What a binder needs to hold the Arg67 face of a DUF6916 protein

What stands out on the part of this target that a small binder has to cover? An arginine, carried on a loop at the edge of a mostly greasy surface, offers a positive charge to pair with. The target is a DUF6916 domain-containing protein from Pararhodospirillum photometricum, and the binder is a minibinder of 94 residues. The structures described here are computed, and so is every verdict on stronger or weaker binding; no measurement has confirmed any of them.

Target sequence: MNLSNPPAWRESMSQPKPLDKSLADLTSADFAPGVAQPWTLVTPQLDIPLILESATEQAHAPAPTLRKPFSLMFHTQEMRYPPQGTYVLRQDDLGAVEVFVVPLGPLLGQPDVFRYQVCFN

Starting binder sequence: SELRLGGFALRAVDLDPEDAALVAALRRRVAATFASLEAHSREQLRRENPALGPPKVSGVELRRLSDDTVAVVIRFTYEDGSVIDQQIEYQIPR

Predicted starting complex, target first:
């Protein structure tokens, strides 16, 4: 039985994950494989299980050399939620990224479902 | 009486009068989060587009996007007149 994994530095150098880039270099395509998949929002109080509903682009960039703005929409049934702020989003296959997260609160009409939005500009 | 964000009256676009309680609930959620959201978005836009100069909020509104979605639309305008809208989308029961 193999009881060891590669050292963290070696794994990071030899097996980069799709989200292992700067925020400015990420695109909606980097998140598309995670749609309908489980994610984790890592907060100081708890890890919140999320499902990514969509990665949606705006039709155009503000200028030709700029990234198209896009947003991610997540939902969860976890009723405890953090204040608006920057947290780590993690997905088992795609990696992790630290992003500003907007808690939208419970759905108006479904008080046990919360949504979160992340915007990339 | 009128909710103002960043110096702009928050107008409701394409919402009907029977949605008053919904509009009031959305205004409260927006008011609680707007300053932090605007500050973050402005800094991110500045970093990502340094050649365009710092953007400023030039408008804020509630806009119905569909039968079950209302957005808070925050318009940022750069010094050269370029515009980007950030849409924060709330799902509603309809």
């Amino acid at each position: 039985m193999n009881l060891s994994n590669p050292p963290a530095w070696r794994e990071s150098m030899s097996q980069p994950k799709p989200l292992d880039k700067s925020l400015a270099d990420l695109t909606s395509a980097d998140f598309a494989p995670g749609v309908a998949q489980p994610w984790t929002l890592v907060t100081p109080q708890l890890d919140i299980p999320l499902i990514l509903e969509s990665a949606t682009e705006q039709a155009h960039a503000p200028a030709p050399t700029l990234r198209k703005p896009f947003s991610l929409m997540f939902h969860t049934q976890e009723m405890r939620y953090p204040p608006q702020g920057t947290y780590v989003l993690r997905q088992d296959d795609l990696g992790a990224v630290e992003v500003f997260v907007v808690p939208l609160g419970p759905l108006l009409g479904q008080p046990d479902v919360f949504r979160y939005q992340v915007c990339f500009n | 009486s009128e909710l103002r964000l960043g110096g702009f009256a928050l107008r409701a676009v394409d919402l009907d009068p029977e949605d008053a309680a919904l509009v009031a609930a959305l205004r409260r959620r927006v008011a609680a989060t707007f300053a932090s959201l605007e500050a973050h978005s402005r800094e991110q836009l500045r970093r990502e587009n340094p050649a365009l100069g710092p953007p400023k909020v030039s408008g804020v509104e509630l806009r119905r996007l569909s039968d079950d979605t209302v957005a808070v639309v925050i318009r940022f305008t750069y010094e050269d007149g370029s515009v980007i809208d950030q849409q924060i989308e709330y799902q509603i029961p309809r």

How does the starting binder sit on the target? The arginine is the target's Arg67, and the binder's Glu48 forms a salt bridge with it. Around it the target shows strands bearing Phe100, Val102, Arg115, Gln117 and Cys119, and a loop running through Leu104, Pro106, Leu107 and Leu108. The binder answers with two elements. Its first helix supplies Leu22, Arg29, Thr33, Ser36, His40 and Glu48, while its last strand, residues 84 to 91, lies along the target and shares backbone hydrogen bonds with Gln58 and Gln117. Each design below changes the parent, meaning the best binder so far.

True or false: Arg29→Gln/Leu37→Trp makes the binder a weaker binder of the target? True, and by a large predicted margin. Both residues are on the first helix. In the parent, the Arg29 side chain hydrogen-bonds to the backbone of the target's Leu104 and Pro106 and lies against Pro106 and Leu108, while Leu37 only grazes Gln84, Phe100 and Val102. With both changed, the model can no longer place the binder with confidence. Gln is shorter and uncharged and Trp is much bulkier, so either could be to blame. The parent stays.

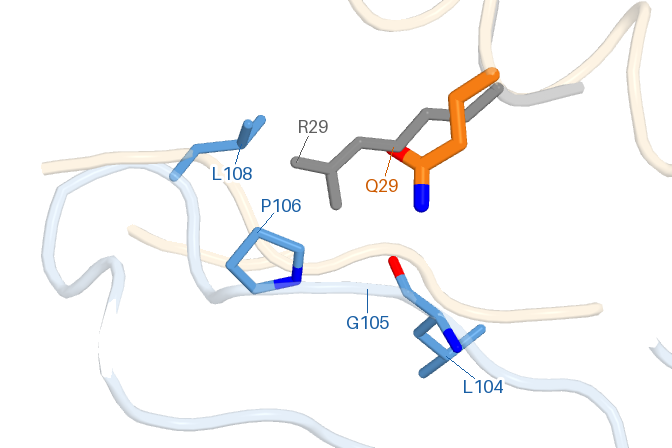
Arg29→Gln, laid onto the earlier design's pose, with the target's Leu104, Gly105, Pro106 and Leu108; the old side chain is gray, the new one orange and the target's residues blue. The close-ups each come from a single predicted structure, whose polar contacts are dashed; the discussion ignores those that don't recur across predictions.

Thinking about Arg29→Met/Glu89→His for the binder: is it worth it? Probably not; binding is predicted to fall a long way. Arg29 holds the same contacts as before, and Glu89, on the last strand, makes a backbone hydrogen bond to the target's Gln117. The changed binder has no dependable modelled position. Met has length but no charge and cannot replace arginine's hydrogen bonds, which may be part of the trouble, though the His change is not separated from it. The parent is kept.

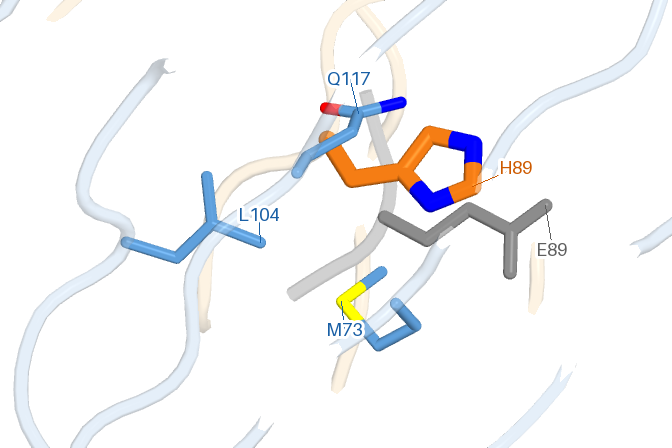
Glu89→His, with the target's Met73, Leu104 and Gln117.

How does Leu26→Gln/Ile88→Met affect the affinity of the binder for the target? Affinity decreases sharply, according to the prediction. Leu26, on the helix, comes only lightly near the target's Leu108, and Ile88, on the last strand, rests on Val102. Once both are changed, no trustworthy placement comes back. A polar Gln suits a greasy neighbor like Leu108 less well than Leu does, but this pair cannot show which change matters more. The parent is unchanged.

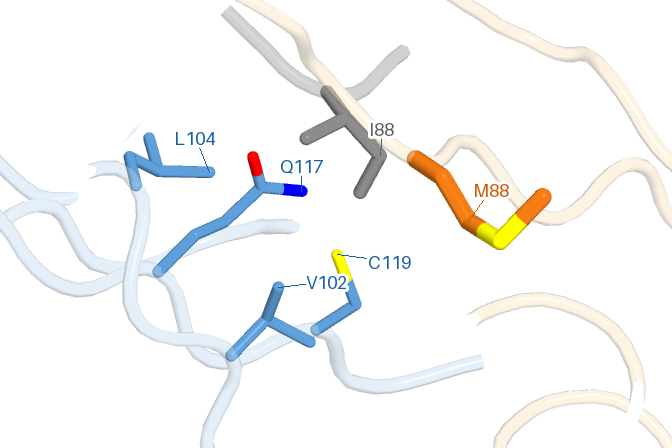
Ile88→Met, with the target's Val102, Leu104, Gln117 and Cys119.

Would you be so kind as to tell me whether the Gln87→Glu variant binds the target more tightly or more loosely than the parent does? More tightly, the model predicts, by a clear step. Residue 87 is on the last strand, where its backbone hydrogen-bonds to the target's Gln117. That bond survives, and the new Glu side chain also rests against Gln58. Gln and Glu are nearly the same size, so the added contact is a modest clue rather than a full explanation. This design becomes the parent, with Glu87 carried forward.

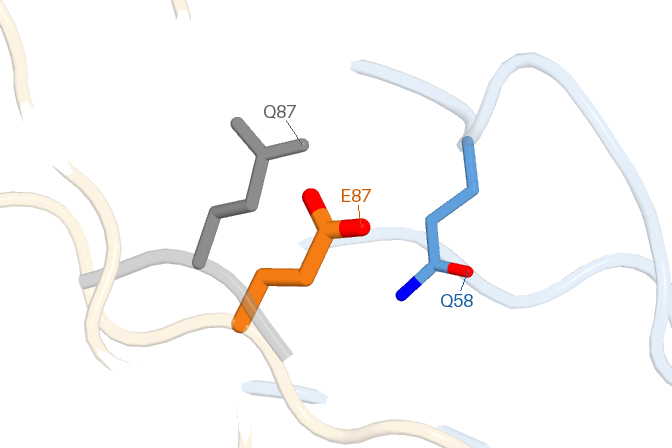
Gln87→Glu, with the target's Gln58.

What would you expect if Gln44→Tyr were applied to the binder and then tested against the target? Expect much weaker binding, on the prediction. Gln44 is on the helix, where its side chain hydrogen-bonds to the backbone of the target's Phe100 and Cys119 and lies against Val99 and Phe100. With Tyr there, the model finds no reliable position for the binder. Tyr is bulkier and lacks the amide group of Gln, so those hydrogen bonds are probably lost. The parent keeps Gln44.

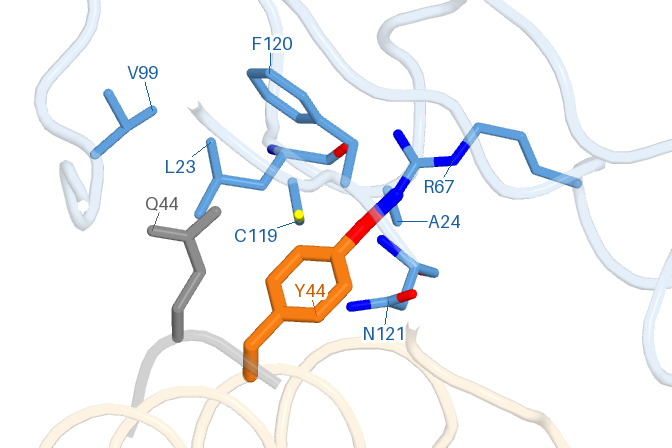
Gln44→Tyr, with the target's Leu23, Ala24, Arg67, Val99, Cys119, Phe120 and Asn121.

True or false: Glu48→Asn/Tyr90→Arg makes the binder a stronger binder of the target? False; it is predicted to become far weaker. Glu48, on the helix, pairs with the target's Arg67, hydrogen-bonds through its side chain to the backbone of Asn121, and touches Leu23 and Phe120. Tyr90, on the last strand, lies on Leu104. Neither contact set can be read afterwards, because the binder's placement is uncertain. Asn carries no charge to offer Arg67, a likely cost, but the Tyr90 change came with it. The parent stands.

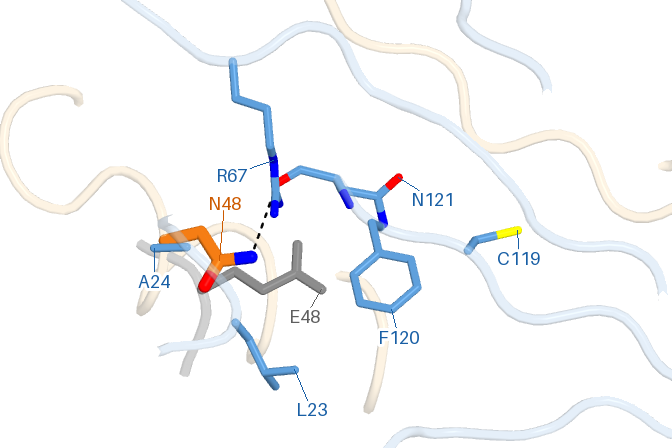
Glu48→Asn, with the target's Leu23, Ala24, Arg67, Cys119, Phe120 and Asn121.

Thinking about Leu37→Ile/Glu87→Leu: is it worth it? Not for binding; the prediction shows no real change. On the helix, Ile37 still touches the target's Phe100 and adds Val102. On the last strand, Leu87 gives up the side-chain contact with Gln58 but keeps the backbone hydrogen bond to Gln117, and the binder's Thr33 now rests on Gln84. Leu and Ile are alike in size and greasiness, which may be why position 37 accepts the swap. Small gains and losses could also be cancelling. The parent is not replaced, so Leu37 and Glu87 remain.

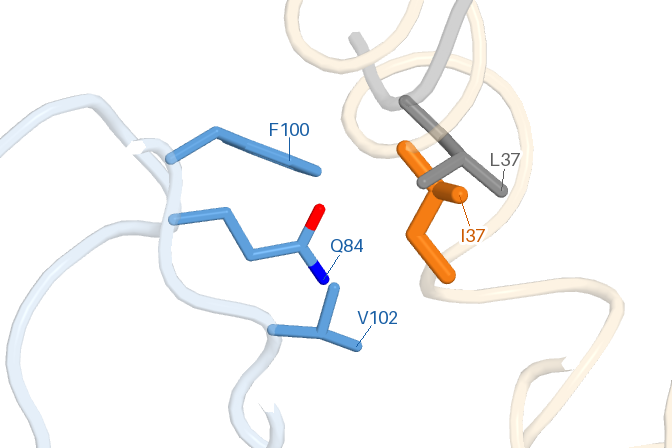
Leu37→Ile, with the target's Gln84, Phe100 and Val102.

How does Gln44→Leu affect the affinity of the binder for the target? Affinity drops heavily in the prediction. The parent's Gln44 still holds the backbone of the target's Phe100 and Cys119 from the middle of the helix. Leu is similar in length but has no polar group, and the modelled binder loses its dependable position. The likely reason is that a greasy side chain cannot make those hydrogen bonds, even with Val99 and Phe100 close by. Gln44 stays in the parent.

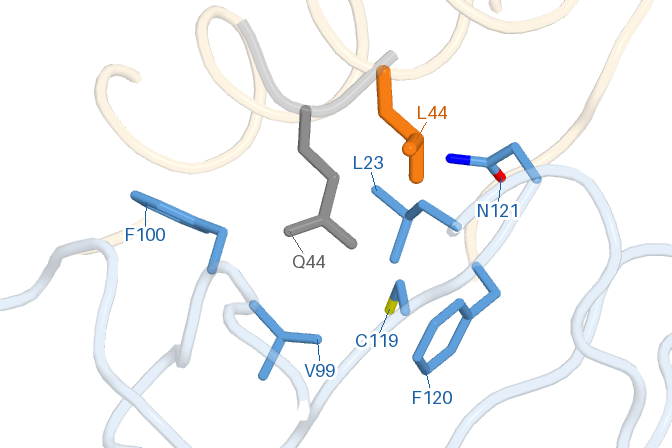
Gln44→Leu, with the target's Leu23, Val99, Phe100, Cys119, Phe120 and Asn121.

Would you be so kind as to tell me whether the Glu38→Asp/Val60→Ile variant binds more tightly or more loosely than the parent? More tightly, by a clear predicted margin. Yet neither residue, Glu38 on the helix or Val60 on the second strand, has a steady contact with the target before or after. What shifts is elsewhere: the binder's His40 gains a hydrogen bond to the target's Thr86, and Gln44 now touches Leu23. The contacts do not show how the two changes bring this about, or which one matters. Both are carried forward in the new parent.

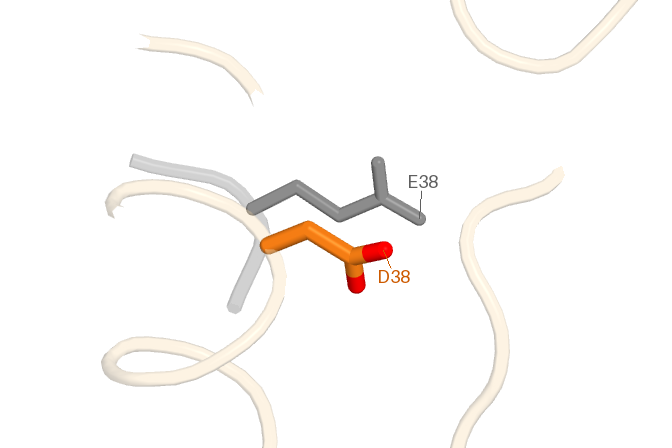
Glu38→Asp, with no target residue close enough to be drawn.

What would you expect from Gln44→Gly/Arg47→Leu? Expect far weaker binding, the model suggests. In the parent, these helix neighbors both touch the target's Leu23. Gln44 also hydrogen-bonds to the backbone of Phe100 and Cys119, and Arg47 does the same to the backbone of Glu98. Afterwards there is no position to trust. Gly has no side chain and Leu has no polar group, so both sets of side-chain hydrogen bonds are presumably gone; the shares of blame stay unknown. The parent is retained.

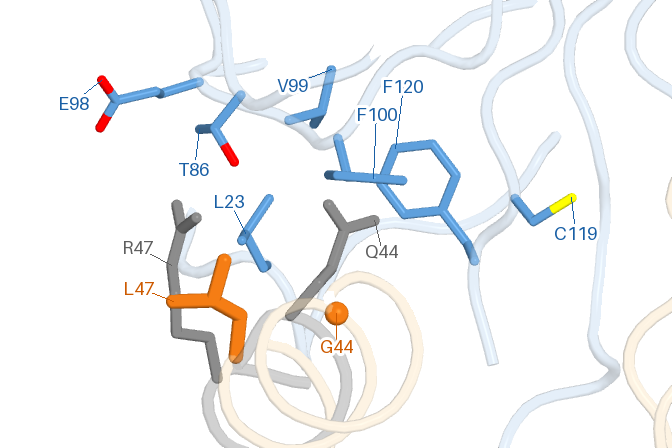
Gln44→Gly/Arg47→Leu, with the target's Leu23, Thr86, Glu98, Val99, Phe100, Cys119 and Phe120.

True or false: Arg47→Glu/Glu48→Gln makes the binder a weaker binder of the target? True, and much weaker by prediction. Here the contacts can be followed. Glu47 only skims the target's Leu23 and Ala24 and loses the hydrogen bond to the backbone of Glu98. Gln48 keeps its contacts with Leu23 and Phe120 and its hydrogen bond to the backbone of Asn121, but not the salt bridge with Arg67. Nearby, Thr33, His40 and Gln44 each lose a contact as well. Leaving Arg67 without its charged partner probably hurts, alongside the reversed charge at 47. The parent stays in place.

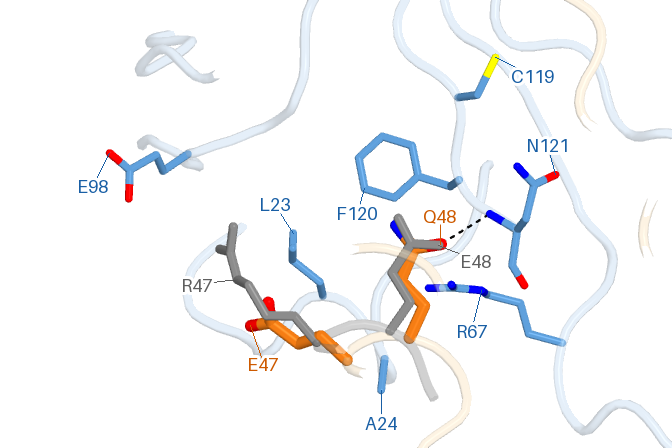
Arg47→Glu/Glu48→Gln, with the target's Leu23, Ala24, Arg67, Glu98, Cys119, Phe120 and Asn121.

Thinking about Gln44→Val/Ile92→Leu: is it worth it? Probably not, since a large fall in binding is predicted. Gln44 has the helix contacts already described, while Ile92, in the loop after the last strand, only brushes the target's Leu108. The model cannot settle the changed binder on the target. Val is small and greasy and cannot hydrogen-bond through its side chain, which is the likelier problem, though the pair leaves it unproven. The parent goes on unchanged.

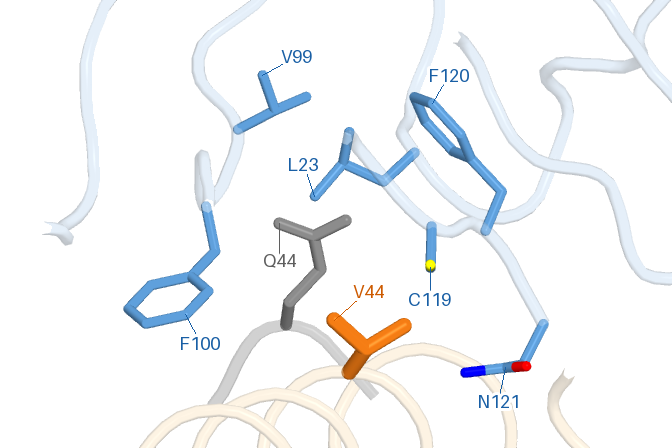
Gln44→Val, with the target's Leu23, Val99, Phe100, Cys119, Phe120 and Asn121.

How does Glu48→Trp affect the affinity of the binder for the target? Affinity decreases by a wide margin, as computed. This time Glu48 changes alone. The parent's salt bridge with the target's Arg67 and hydrogen bond to the backbone of Asn121 give way to a binder with no confident placement. Trp is large and uncharged, so it cannot pair with Arg67 as Glu does, and its bulk may add to the harm. Glu48 remains.

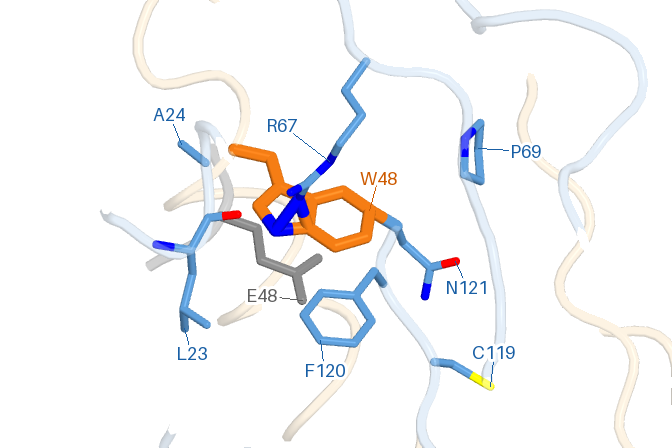
Glu48→Trp, with the target's Leu23, Ala24, Arg67, Pro69, Cys119, Phe120 and Asn121.

Would you be so kind as to tell me whether the Pro50→Phe variant binds more tightly or more loosely than the parent? Far more loosely, unfortunately, if the prediction holds. Pro50 is in the loop just after the first helix and has only a faint contact with the target's Ala24. With Phe, the binder's position becomes unreliable. So slight a contact does not explain so large a loss; the greater size of Phe may simply fit badly there. The parent keeps Pro50.

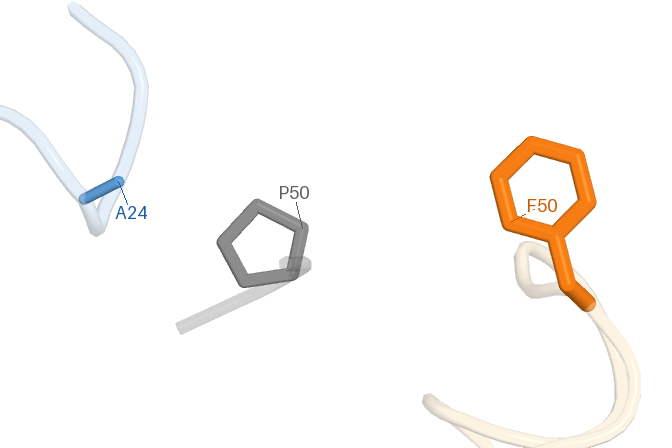
Pro50→Phe, laid onto the earlier design's pose, with the target's Ala24.

What would you expect if Ala21→Glu/Gln86→Arg were applied to the binder? Expect stronger binding, by a clear predicted step. Ala21, on the helix, had no steady contact, and Glu21 now lies against the target's Leu108. On the last strand, Gln86 merely touched Cys119, whereas Arg86 hydrogen-bonds through its side chain to the backbone of Cys119 and to Asn121, and touches both. The binder's Leu22 and Leu26 also reach Leu107, and Leu22 reaches Leu108, while Gln91 lets go of Leu108. Arg is longer than Gln and may reach more of the target, but the pair shares the credit. Both changes enter the new parent.

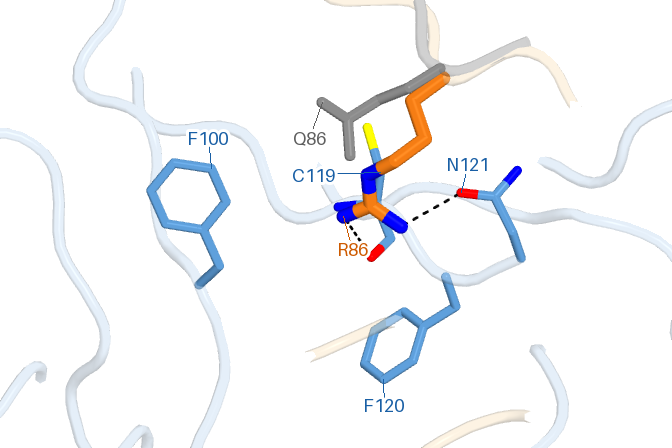
Gln86→Arg, with the target's Phe100, Cys119, Phe120 and Asn121.

True or false: Ser41→Asp makes the binder a stronger binder of the target? False; it is predicted to bind far more weakly. Ser41, on the helix, barely meets the target's Phe100. Asp41 presses against it more fully, and the binder's Gln44 touches it too, but Leu22 and Leu26 lose their hold on Leu107 and Leu108. A negative charge beside an aromatic ring is probably a poor match, so more contact here is not better contact. The parent keeps Ser41.

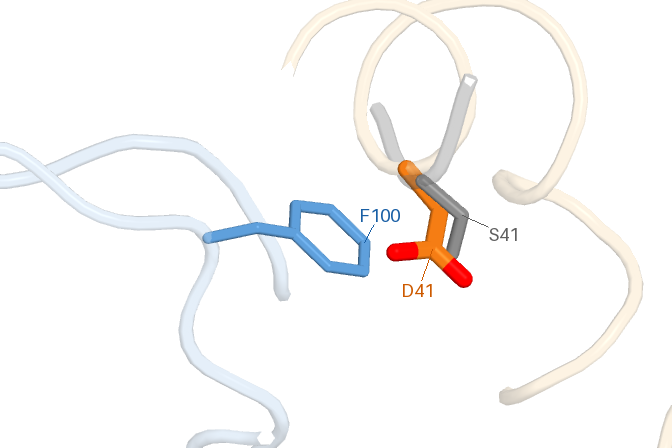
Ser41→Asp, with the target's Phe100.

Thinking about Leu45→Ile/Gln91→Leu: is it worth it? Probably not; binding is predicted to fall, plainly though not drastically. On the helix, Ile45 has a looser hold than Leu45 on the target's Asn121. On the last strand, Leu91 touches Leu107 and Arg115 but loses the hydrogen bond to Arg115 and the backbone one to Gln110. Leu22 and Leu26 slip off the leucine loop again, although Glu48 gains contacts with Arg67 and Asn121. Leu cannot hydrogen-bond through its side chain to Arg115, a plausible cost, but the two changes are not separated. The parent holds.

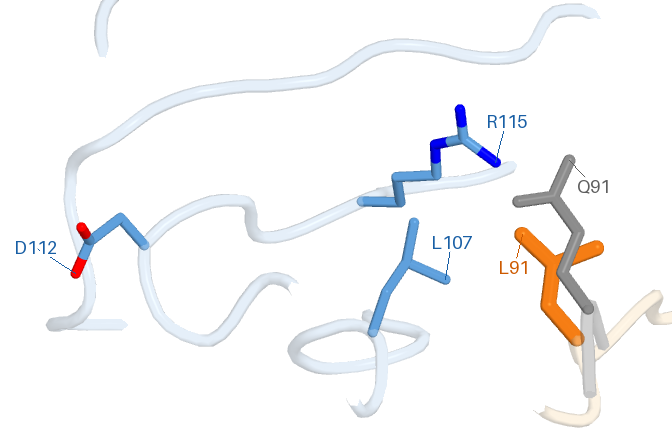
Gln91→Leu, with the target's Leu107, Asp112 and Arg115.

How does Gln44→Gly, on its own, affect the affinity of the binder for the target? Affinity falls greatly in the prediction. An earlier design paired this change with one at Arg47; here Arg47 is untouched, and the modelled position is still lost. Gly removes the side chain that hydrogen-bonds to the backbone of the target's Phe100 and Cys119 and touches Leu23 and Val99. Losing that side chain is apparently enough to do serious damage. Gln44 stays.

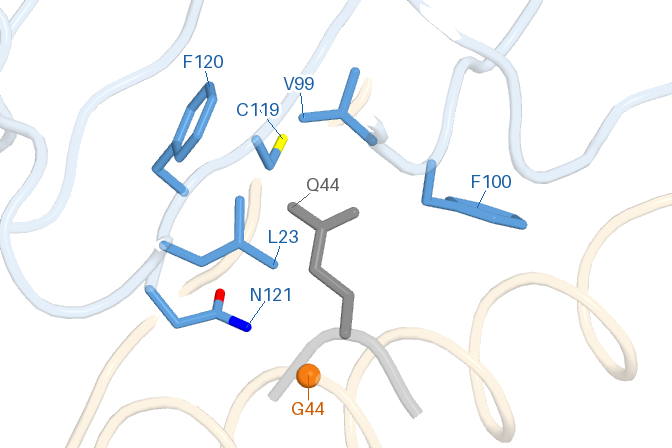
Gln44→Gly, with the target's Leu23, Val99, Phe100, Cys119, Phe120 and Asn121.

Would you be so kind as to tell me whether the Val83→Gly variant binds more tightly or more loosely than the parent? Much more loosely, the model predicts. Val83, at the start of the last strand, only lightly touches the target's Pro62. With Gly, the binder settles in a different pose, in which the backbone of Gly83 hydrogen-bonds to the backbone of the target's Tyr81. Gly is smaller and more flexible than Val, which may loosen the strand, but the contacts alone do not prove it. The parent is left as it was.

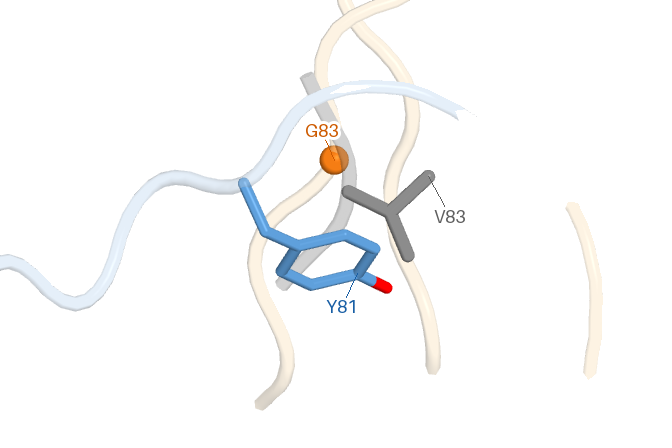
Val83→Gly, with the old binder laid onto the new pose and the target's Tyr81.

Which design is the overall best, then? It is the parent that carries Ala21→Glu, Glu38→Asp, Val60→Ile, Gln86→Arg and Gln87→Glu, and it is predicted to bind far better than the starting binder.

Final binder sequence: SELRLGGFALRAVDLDPEDAELVAALRRRVAATFASLDAHSREQLRRENPALGPPKVSGIELRRLSDDTVAVVIRFTYEDGSVIDREIEYQIPR

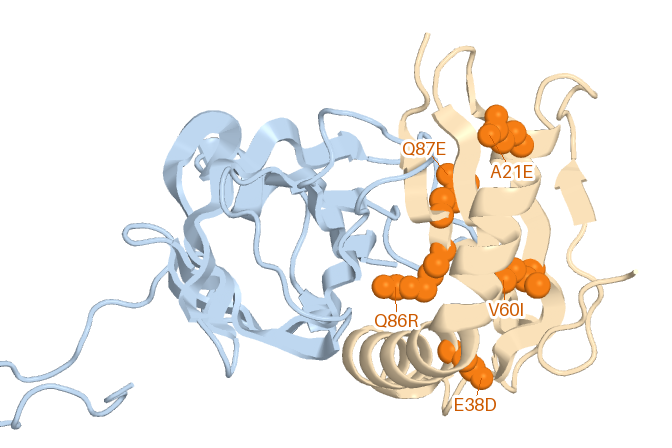
The whole final complex, with the target in pale blue, the binder in pale orange and the side chains that differ from the start as orange spheres.

What does this target want from a binder? The predictions favor a helix with a polar, hydrogen-bonding center. Position 44 is the clearest case: Gln suits the backbone of the target's Phe100 and Cys119, and Tyr, Leu and Gly each fail badly there alone, as does Val in company. Position 48 wants a negative charge for Arg67; Trp alone is predicted to be very costly, and Asn and Gln also fare badly, though each came with another change. Arg at 29 and 47 looks worth keeping for its hydrogen bonds to the target's backbone, with the same caution about paired changes.

What belongs around that center? Greasy side chains at 22 and 26 suit the target's Leu107 and Leu108, and position 37 seems to accept Leu or Ile beside Phe100. On the last strand, the backbone hydrogen bonds to Gln117 run through positions 87 and 89. Glu is favored over Gln at 87, though a design with Leu there held even, so the charge may not be essential. Arg at 86 looks useful against Cys119 and Asn121, but it shares its gain with Glu21.

And what is best avoided? The predictions speak against a negative charge at 41 beside Phe100, a bulky Phe at 50, and Gly at 83. They also advise against judging a change by its own contacts alone, since one helpful pair never touches the target.